Biochemist: The target is a putative cytotoxic protein from Oxalobacteraceae, possibly one domain of it: MVQIPKPVPSFLDSCDKIKVQGAQQVWASRDRNNYYTWDSLHGEIEGFDKRGRHLGAFHAQSGEQTKEAVKGRKINV

The starting binder is a nanobody, numbered sequentially: QVQLQESGGGLVQPGGSLRLSCAASGTLSDDRPYGWYRQAPGKERELVASIFGRGTTVYAESVEGRFTISRDNVKNTLYLQMNSLKPEDTAMYYCRDNFRGSWGQGTQVTVSS

Computed backbone of the complex, before any changes:
């Protein structure tokens, strides 16, 4: 199993690093409406709303949604 | 979300330059990804360039060094400066709010001698 590194530059480079949670870096949009993590298994961004509810997966270089939200998936914000 | 409209396409010789514009109906957000895409006949639509907050930009490998995406927050307009154009750059070009935006009609760029 090969881990995919976060691309540089990517959408995440426009965000703020705000904390590390379970060995996973959490980013936030500057307006704090959205939170993100990097999924190194699939090479994609996991997105969350301001309450920490999962919004889906997002392409790192475009920011487009590539996968649907998984119901019940959350992060602590 | 803002509406985006493409313009500035045309016919240009190989090696030439062209600047595309993407006018927004309202204020562009610093926290949303915007981008330019293109679609050549018989091909899938592909990302050309993205622009994010803090001046972060991303380019497709095929256009890096030749194309520049930018934004003017006073005019609420995105641009794609295309230099050293090649016949393979011929396509319909679209701009988009990449997060949730719909597709517009696009602007045609044709690179031919």
């Amino acid at each position: 199993m090969v881990q995919i590194p976060k691309p540089v530059p990517s959408f995440l480079d426009s965000c703020d690093k705000i904390k590390v949670q379970g060995a996973q870096q959490v980013w936030a949009s500057r307006d704090r409406n959205n939170y993100y993590t990097w999924d190194s298994l699939h090479g994609e961004i996991e997105g969350f709303d301001k309450r920490g509810r999962h919004l889906g997966a997002f392409h790192a270089q475009s920011g487009e949604q590539t996968k649907e939200a998984v119901k019940g998936r959350k992060i602590n914000v | 979300q803002v509406q985006l409209q493409e313009s500035g396409g045309g016919l240009v010789q190989p090696g030439g330059s062209l600047r595309l514009s993407c006018a927004a109906s309202g204020t562009l957000s610093d926290d949303r990804p915007y981008g330019w895409y293109r679609q050549a006949p018989g091909k899938e639509r592909e990302l050309v360039a993205s622009i994010f907050g803090r001046g972060t930009t991303v380019y497709a490998e095929s256009v890096e060094g030749r194309f520049t995406i930018s934004r003017d927050n006073v005019k609420n307009t995105l641009y794609l400066q295309m230099n050293s154009l090649k016949p393979e750059d011929t396509a319909m070009y679209y701009c988009r709010d990449n997060f949730r935006g719909s597709w517009g009609q696009g602007t045609q760029v044709t690179v031919s001698s």

Structural biologist: Every structure here is modelled, and every binding effect is predicted rather than measured.

Biochemist: Does changing the binder's serine 50 to lysine, phenylalanine 52 to isoleucine and phenylalanine 99 to methionine leave binding intact?

Structural biologist: No, predicted binding is badly impaired, and no reliable pose emerges. In CDR2, Ser50 hydrogen-bonds to the target's Gln61 backbone and Phe52 lies against its Ser10, Phe11 and Ser62. In CDR3, Phe99 meets the target's Phe58. Any of the replacements might spoil the fit.

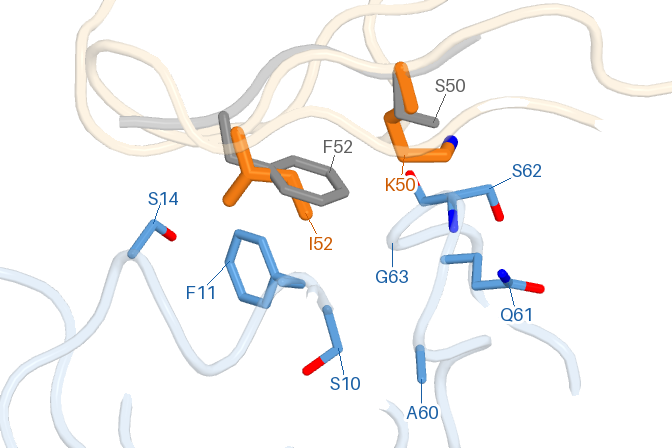
Phenylalanine 52 to isoleucine and serine 50 to lysine on the earlier pose, with old side chains gray, new ones orange, and target residues, including Phe11 and Gln61, blue. Here and below, any dashes link polar atoms that lie close in one sampled model; a bond that most other predictions lack is treated as absent in the text.

Biochemist: Is the threonine 56 to serine variant a stronger binder?

Structural biologist: No, it is predicted to be much weaker. Thr56 in CDR2 grazes the target's Pro9, Ser10, Asp13 and Ser14, whereas serine makes no lasting contact. The binder's Asp30 also loses its salt bridge to target Arg30. One missing methyl group hardly explains so much.

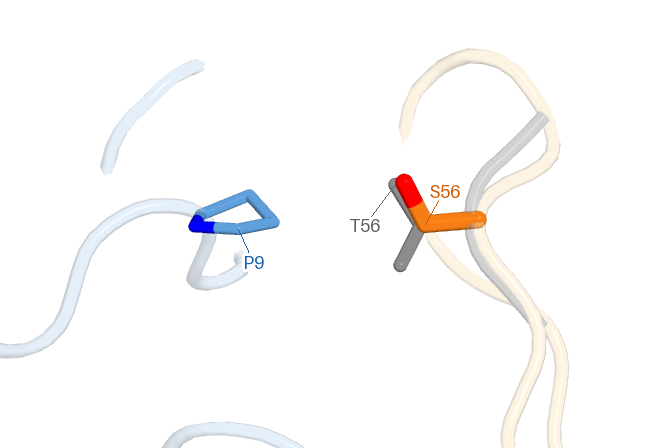
Threonine 56 to serine near target Pro9, with the old binder on the new pose.

Biochemist: Is threonine 56 to isoleucine with arginine 100 to histidine a gain or a loss?

Structural biologist: Seemingly a gain in predicted binding, so both enter the current lead. Ile56 rests against the target's helical Asp13 and Ser14, while position 100 makes no stable contact either way. The longer nonpolar side chain probably helps, though it is not tested alone.

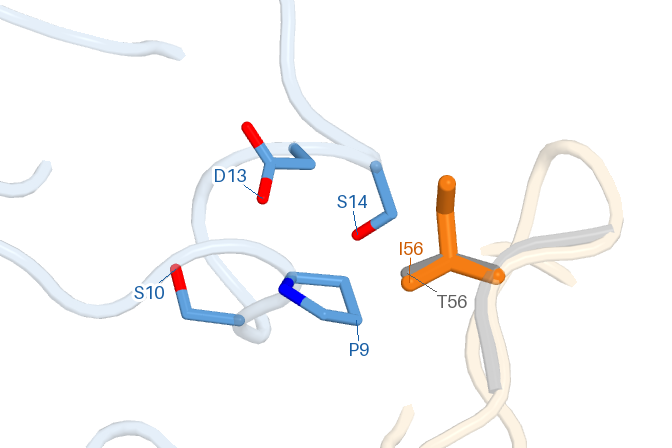
Threonine 56 to isoleucine beside target Asp13 and Ser14.

Biochemist: If I introduce arginine 54 to leucine and arginine 96 to leucine, does binding go down?

Structural biologist: Yes, it drops sharply in the prediction, with no dependable pose. Arg54 in CDR2 forms a salt bridge with target Asp16, and Arg96 in CDR3 another with target Glu64. Leucine can make neither, but the two losses cannot be separated.

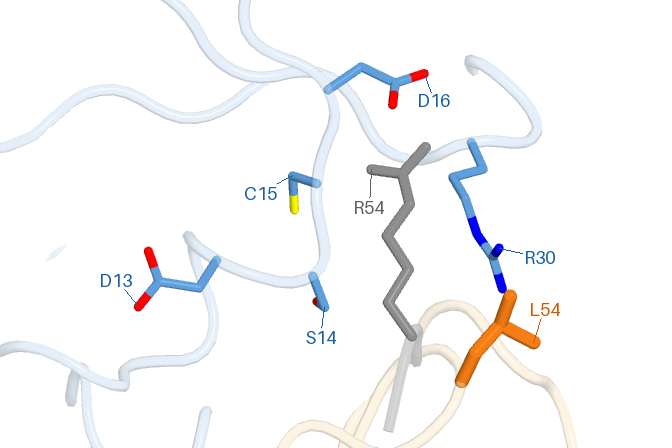
Arginine 54 to leucine on the earlier pose, near target Asp16 and Arg30.

Biochemist: True or false: relative to the current lead, valine 58 to histidine favors binding.

Structural biologist: False; it is predicted to disfavor binding strongly. Val58 in CDR2 touches the target's Pro9 and Gln61, but histidine meets Ser62 instead, and framework Tyr37 loses its hydrogen bond to target Glu64. The larger, polar ring may shift the binder.

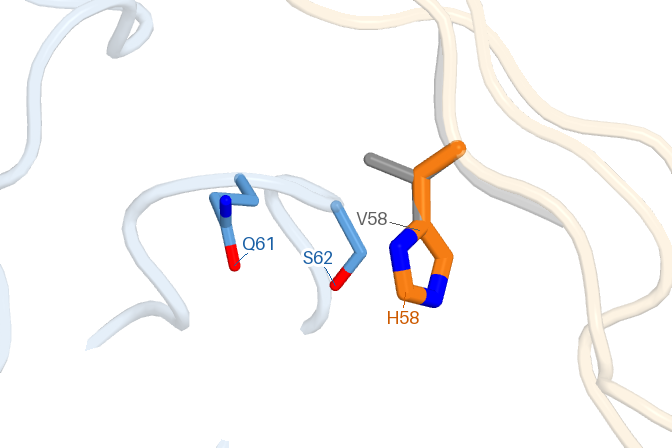
Valine 58 to histidine near target Gln61 and Ser62, with the old binder on the new pose.

Biochemist: Does phenylalanine 52 to leucine raise, lower or preserve binding?

Structural biologist: It lowers predicted binding. Leucine keeps the ring's target partners, Ser10, Phe11, Gln61 and Ser62. Elsewhere, the binder's Asp31 trades a hydrogen bond to the target's Arg30 backbone for a salt bridge with that residue. These contacts offer no clear cause.

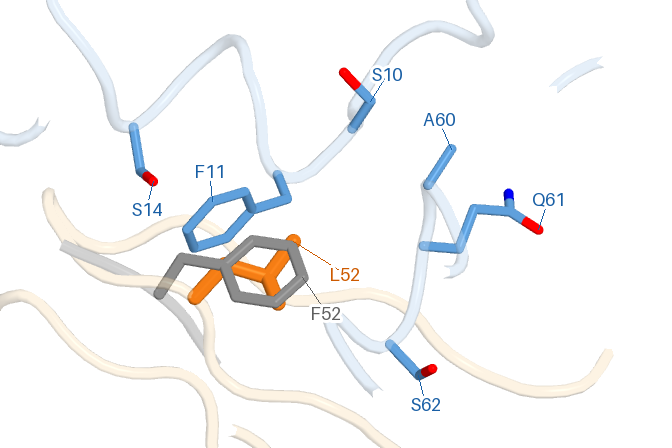
Phenylalanine 52 to leucine among target Ser10, Phe11, Gln61 and Ser62.

Biochemist: Does binding survive proline 33 to isoleucine, isoleucine 56 to arginine and threonine 57 to valine?

Structural biologist: No, the model shows severe impairment and no trustworthy pose. Pro33 in CDR1 sits against target Phe11 and Gly63, while Thr57 only brushes target Pro9. Losing proline's rigidity could matter, as could replacing Ile56 with a long, charged side chain.

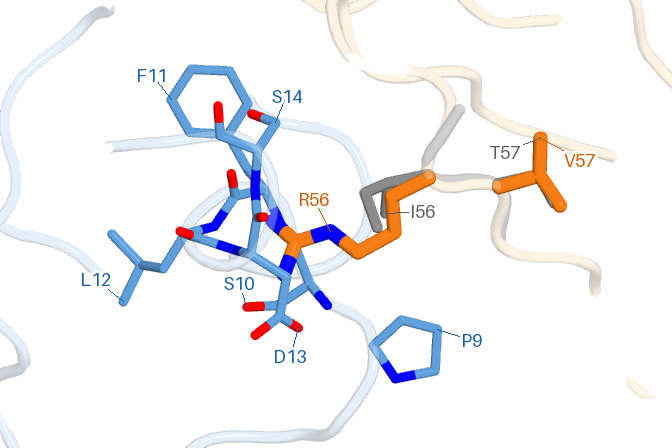
Isoleucine 56 to arginine and threonine 57 to valine on the earlier pose, near target Pro9, Asp13 and Ser14.

Biochemist: Does arginine 54 to tyrosine make a stronger binder?

Structural biologist: No, a weaker one is predicted. Tyrosine still lies against target Ser14 and Arg30, but the salt bridge to Asp16 becomes a hydrogen bond, and the bond to the target's Cys15 backbone goes. Binder Asp30 loses its salt bridge too. In this setting, those losses may outweigh removing a positive charge beside target Arg30.

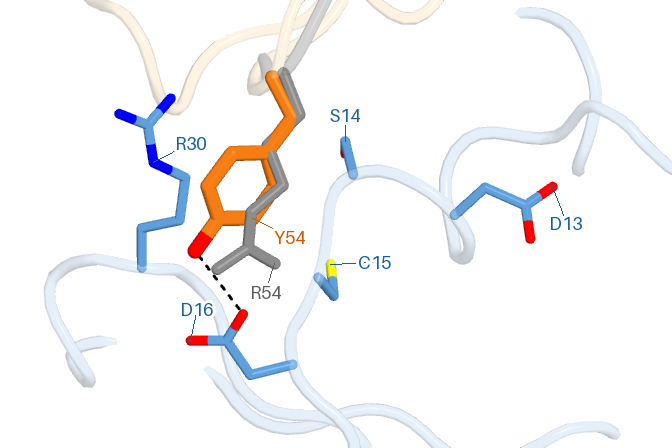
Arginine 54 to tyrosine beside target Ser14, Asp16 and Arg30.

Biochemist: Gain or loss: aspartate 30 to threonine, isoleucine 56 to phenylalanine and valine 58 to isoleucine?

Structural biologist: Seemingly a large loss, since the prediction settles on no pose. Threonine cannot keep the CDR1 salt bridge to target Arg30, and the bulkier CDR2 residues may crowd the target's helix and Gln61. No single edit can be blamed.

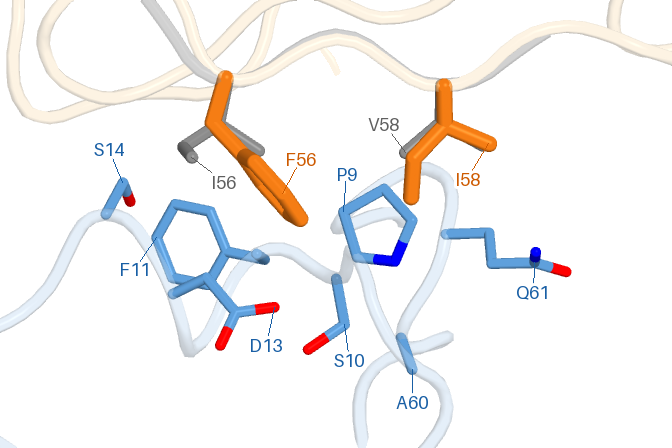
Isoleucine 56 to phenylalanine and valine 58 to isoleucine on the earlier pose, near target Pro9, Ser14 and Gln61.

Biochemist: If I change asparagine 98 to aspartate, does binding go down?

Structural biologist: Yes, predicted binding falls steeply, and the pose becomes uncertain. Asn98 in CDR3 hydrogen-bonds to the target's Ser62 backbone. Aspartate has nearly the same shape, but its side chain cannot donate a hydrogen bond, and its charge may repel target Glu64.

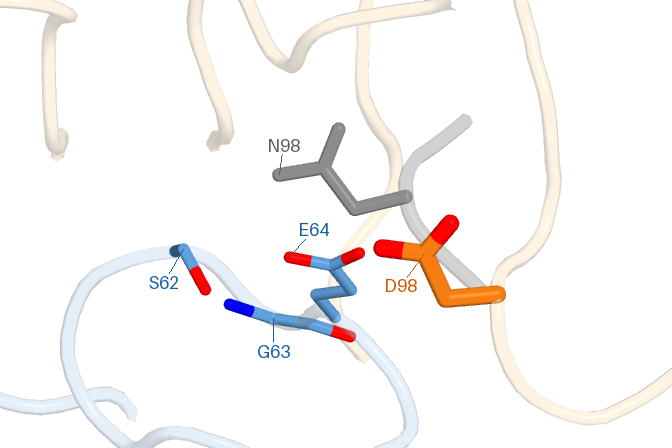
Asparagine 98 to aspartate near target Ser62, Gly63 and Glu64.

Biochemist: True or false: serine 50 to threonine with phenylalanine 52 to serine favors binding.

Structural biologist: False; the model strongly disfavors it and finds no convincing pose. Threonine keeps a hydroxyl for the target's Gln61 backbone but adds a branch, while serine at 52 probably leaves a gap beside target Phe11. Either could be responsible.

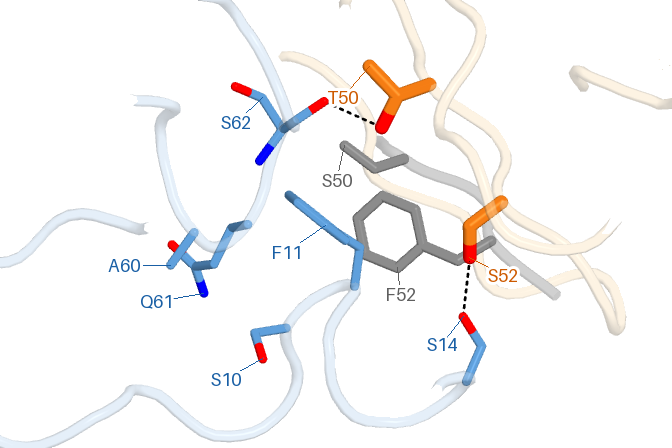
Phenylalanine 52 to serine and serine 50 to threonine near target Phe11 and Gln61.

Biochemist: Does arginine 32 to tyrosine raise, lower or preserve binding?

Structural biologist: It raises predicted binding and joins the current lead. Arg32 in CDR1 has no consistent partner, whereas tyrosine lightly touches the target's Phe11 and Asn34. Binder Phe99 now reaches that asparagine too. The less flexible ring may steady this region, though its own contacts are modest.

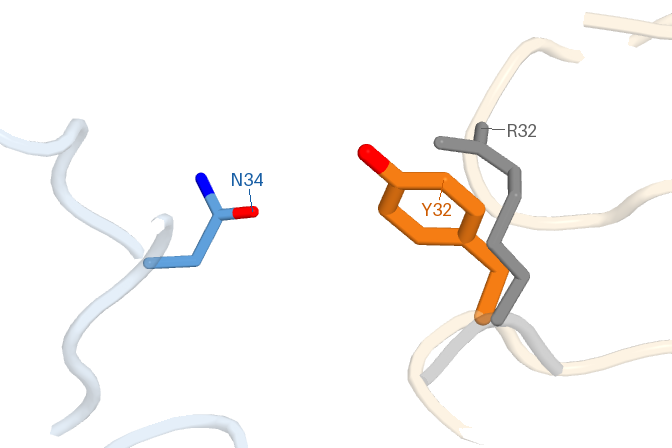
Arginine 32 to tyrosine beside target Asn34.

Biochemist: Do leucine 28 to isoleucine, phenylalanine 52 to leucine and arginine 54 to tyrosine together leave binding intact?

Structural biologist: Yes, and they improve it in the prediction, so all three are carried forward. Position 28 stays off the target. Leu52 keeps the old contacts and adds a backbone hydrogen bond to target Ser14. Tyr54 lies against target Ser14 and Arg30, giving up the salt bridge but also the like-charge pairing. Binder Tyr32 now hydrogen-bonds to target Asn34.

Both CDR2 edits fare worse singly in the earlier lead, so their value seems to depend on each other, on Ile28 or on Tyr32.

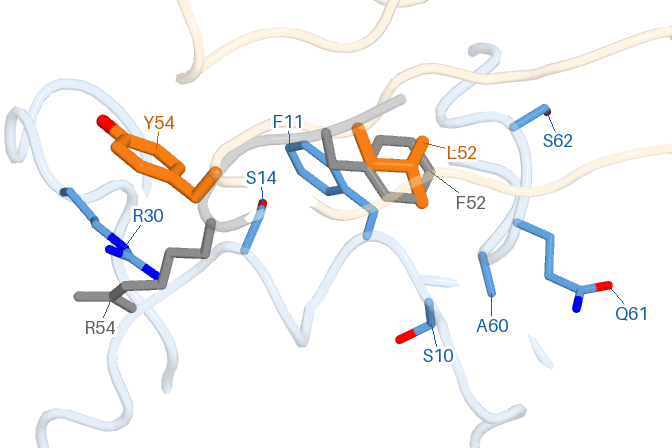
Phenylalanine 52 to leucine and arginine 54 to tyrosine near target Phe11, Ser14 and Arg30.

Biochemist: Is a variant with aspartate 31 to leucine, proline 33 to glutamate and arginine 96 to lysine a stronger binder?

Structural biologist: No, it is computed to be far weaker, without a credible pose. The binder's Asp31 hydrogen-bonds to the target backbone at Arg30 and Asp31, which leucine's side chain cannot do. Glutamate puts charge where proline meets target Phe11, and lysine may pair less well with target Glu64. Their shares are unknown.

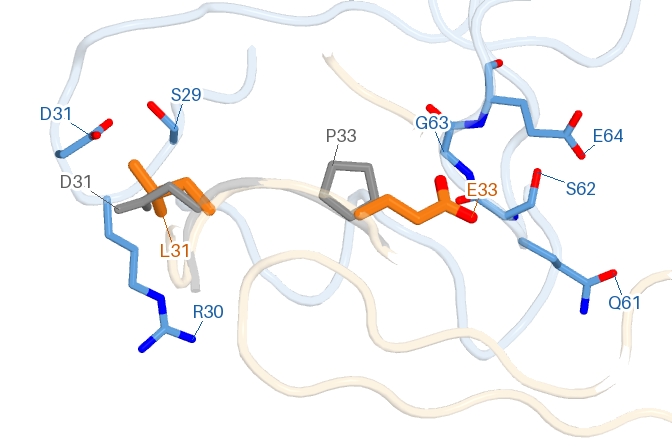
Aspartate 31 to leucine and proline 33 to glutamate on the earlier pose, near target Arg30, Asp31 and Gly63.

Biochemist: Are tyrosine 32 to aspartate, proline 33 to arginine and phenylalanine 99 to glutamine a gain or a loss?

Structural biologist: Seemingly a heavy loss in modelled binding. Arg33 keeps proline's partners and adds a hydrogen bond to the target's Gly63 backbone. But Asp32 loses the bond to target Asn34, and Gln99 leaves the target's Tyr36, Leu55 and Phe58, a hydrophobic patch that probably suits an aromatic ring better.

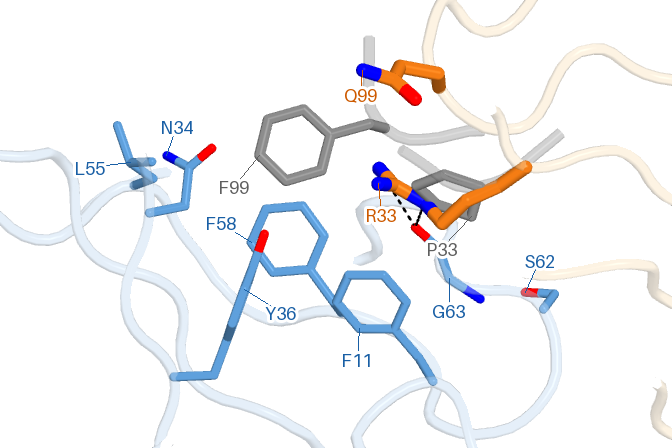
Proline 33 to arginine and phenylalanine 99 to glutamine near target Phe11, Tyr36, Leu55 and Phe58.

Biochemist: If I introduce aspartate 31 to asparagine, does binding go down?

Structural biologist: No, predicted binding holds about steady, and the current lead stays. Asparagine keeps the backbone hydrogen bonds and replaces a like-charge pairing with target Asp31 with a hydrogen bond. Polar contacts here seem to matter more than charge.

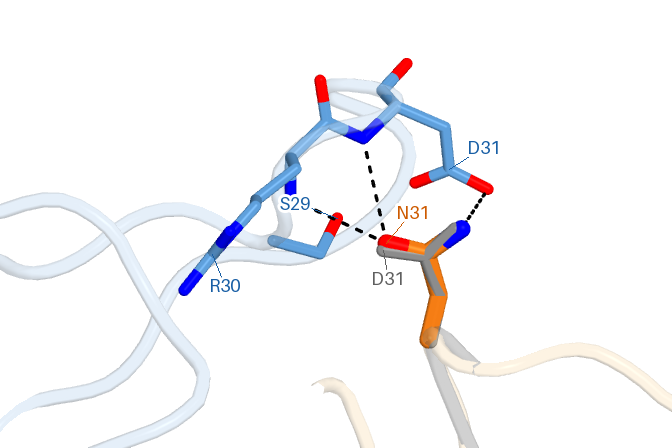
Aspartate 31 to asparagine beside target Ser29, Arg30 and Asp31.

Biochemist: Which design comes out best?

Structural biologist: The one carrying Ile28, Tyr32, Leu52, Tyr54, Ile56 and His100, which is predicted to bind far better than the start: QVQLQESGGGLVQPGGSLRLSCAASGTISDDYPYGWYRQAPGKERELVASILGYGITVYAESVEGRFTISRDNVKNTLYLQMNSLKPEDTAMYYCRDNFHGSWGQGTQVTVSS

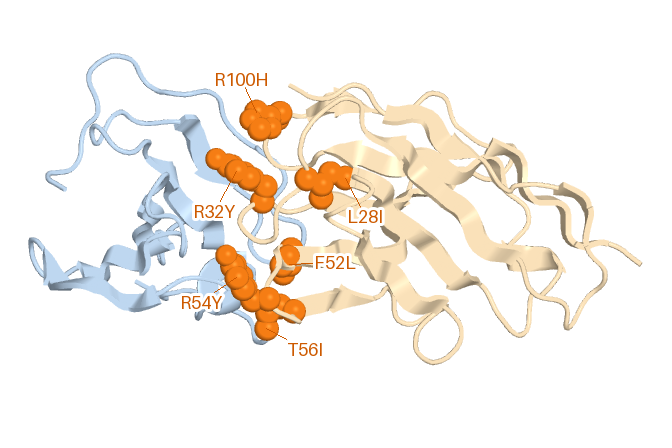
The final complex, with the target pale blue, the binder pale orange and changed side chains as orange spheres.

Biochemist: What does this target want from a binder?

Structural biologist: The predictions favor polar partners along the target's Gln61 to Gln65 loop: the binder's small Ser50 and neutral Asn98 for its backbone, and Tyr37 and Arg96 for its Glu64. They favor nonpolar Pro33, Leu52 and Ile56 around the target's Pro9 to Ser14 stretch, compact Val58 at its Gln61, and aromatic Phe99 on its hydrophobic patch. In CDR1, aspartate or asparagine suits position 31, and tyrosine suits 32. Leu52 and Tyr54 are favored only in combination, alongside Ile28 and Tyr32.

They argue against aspartate at 98, serine at 56 and histidine at 58. Replacing Pro33, Ser50, Arg96 or Phe99 also looks risky, though those edits only come in groups.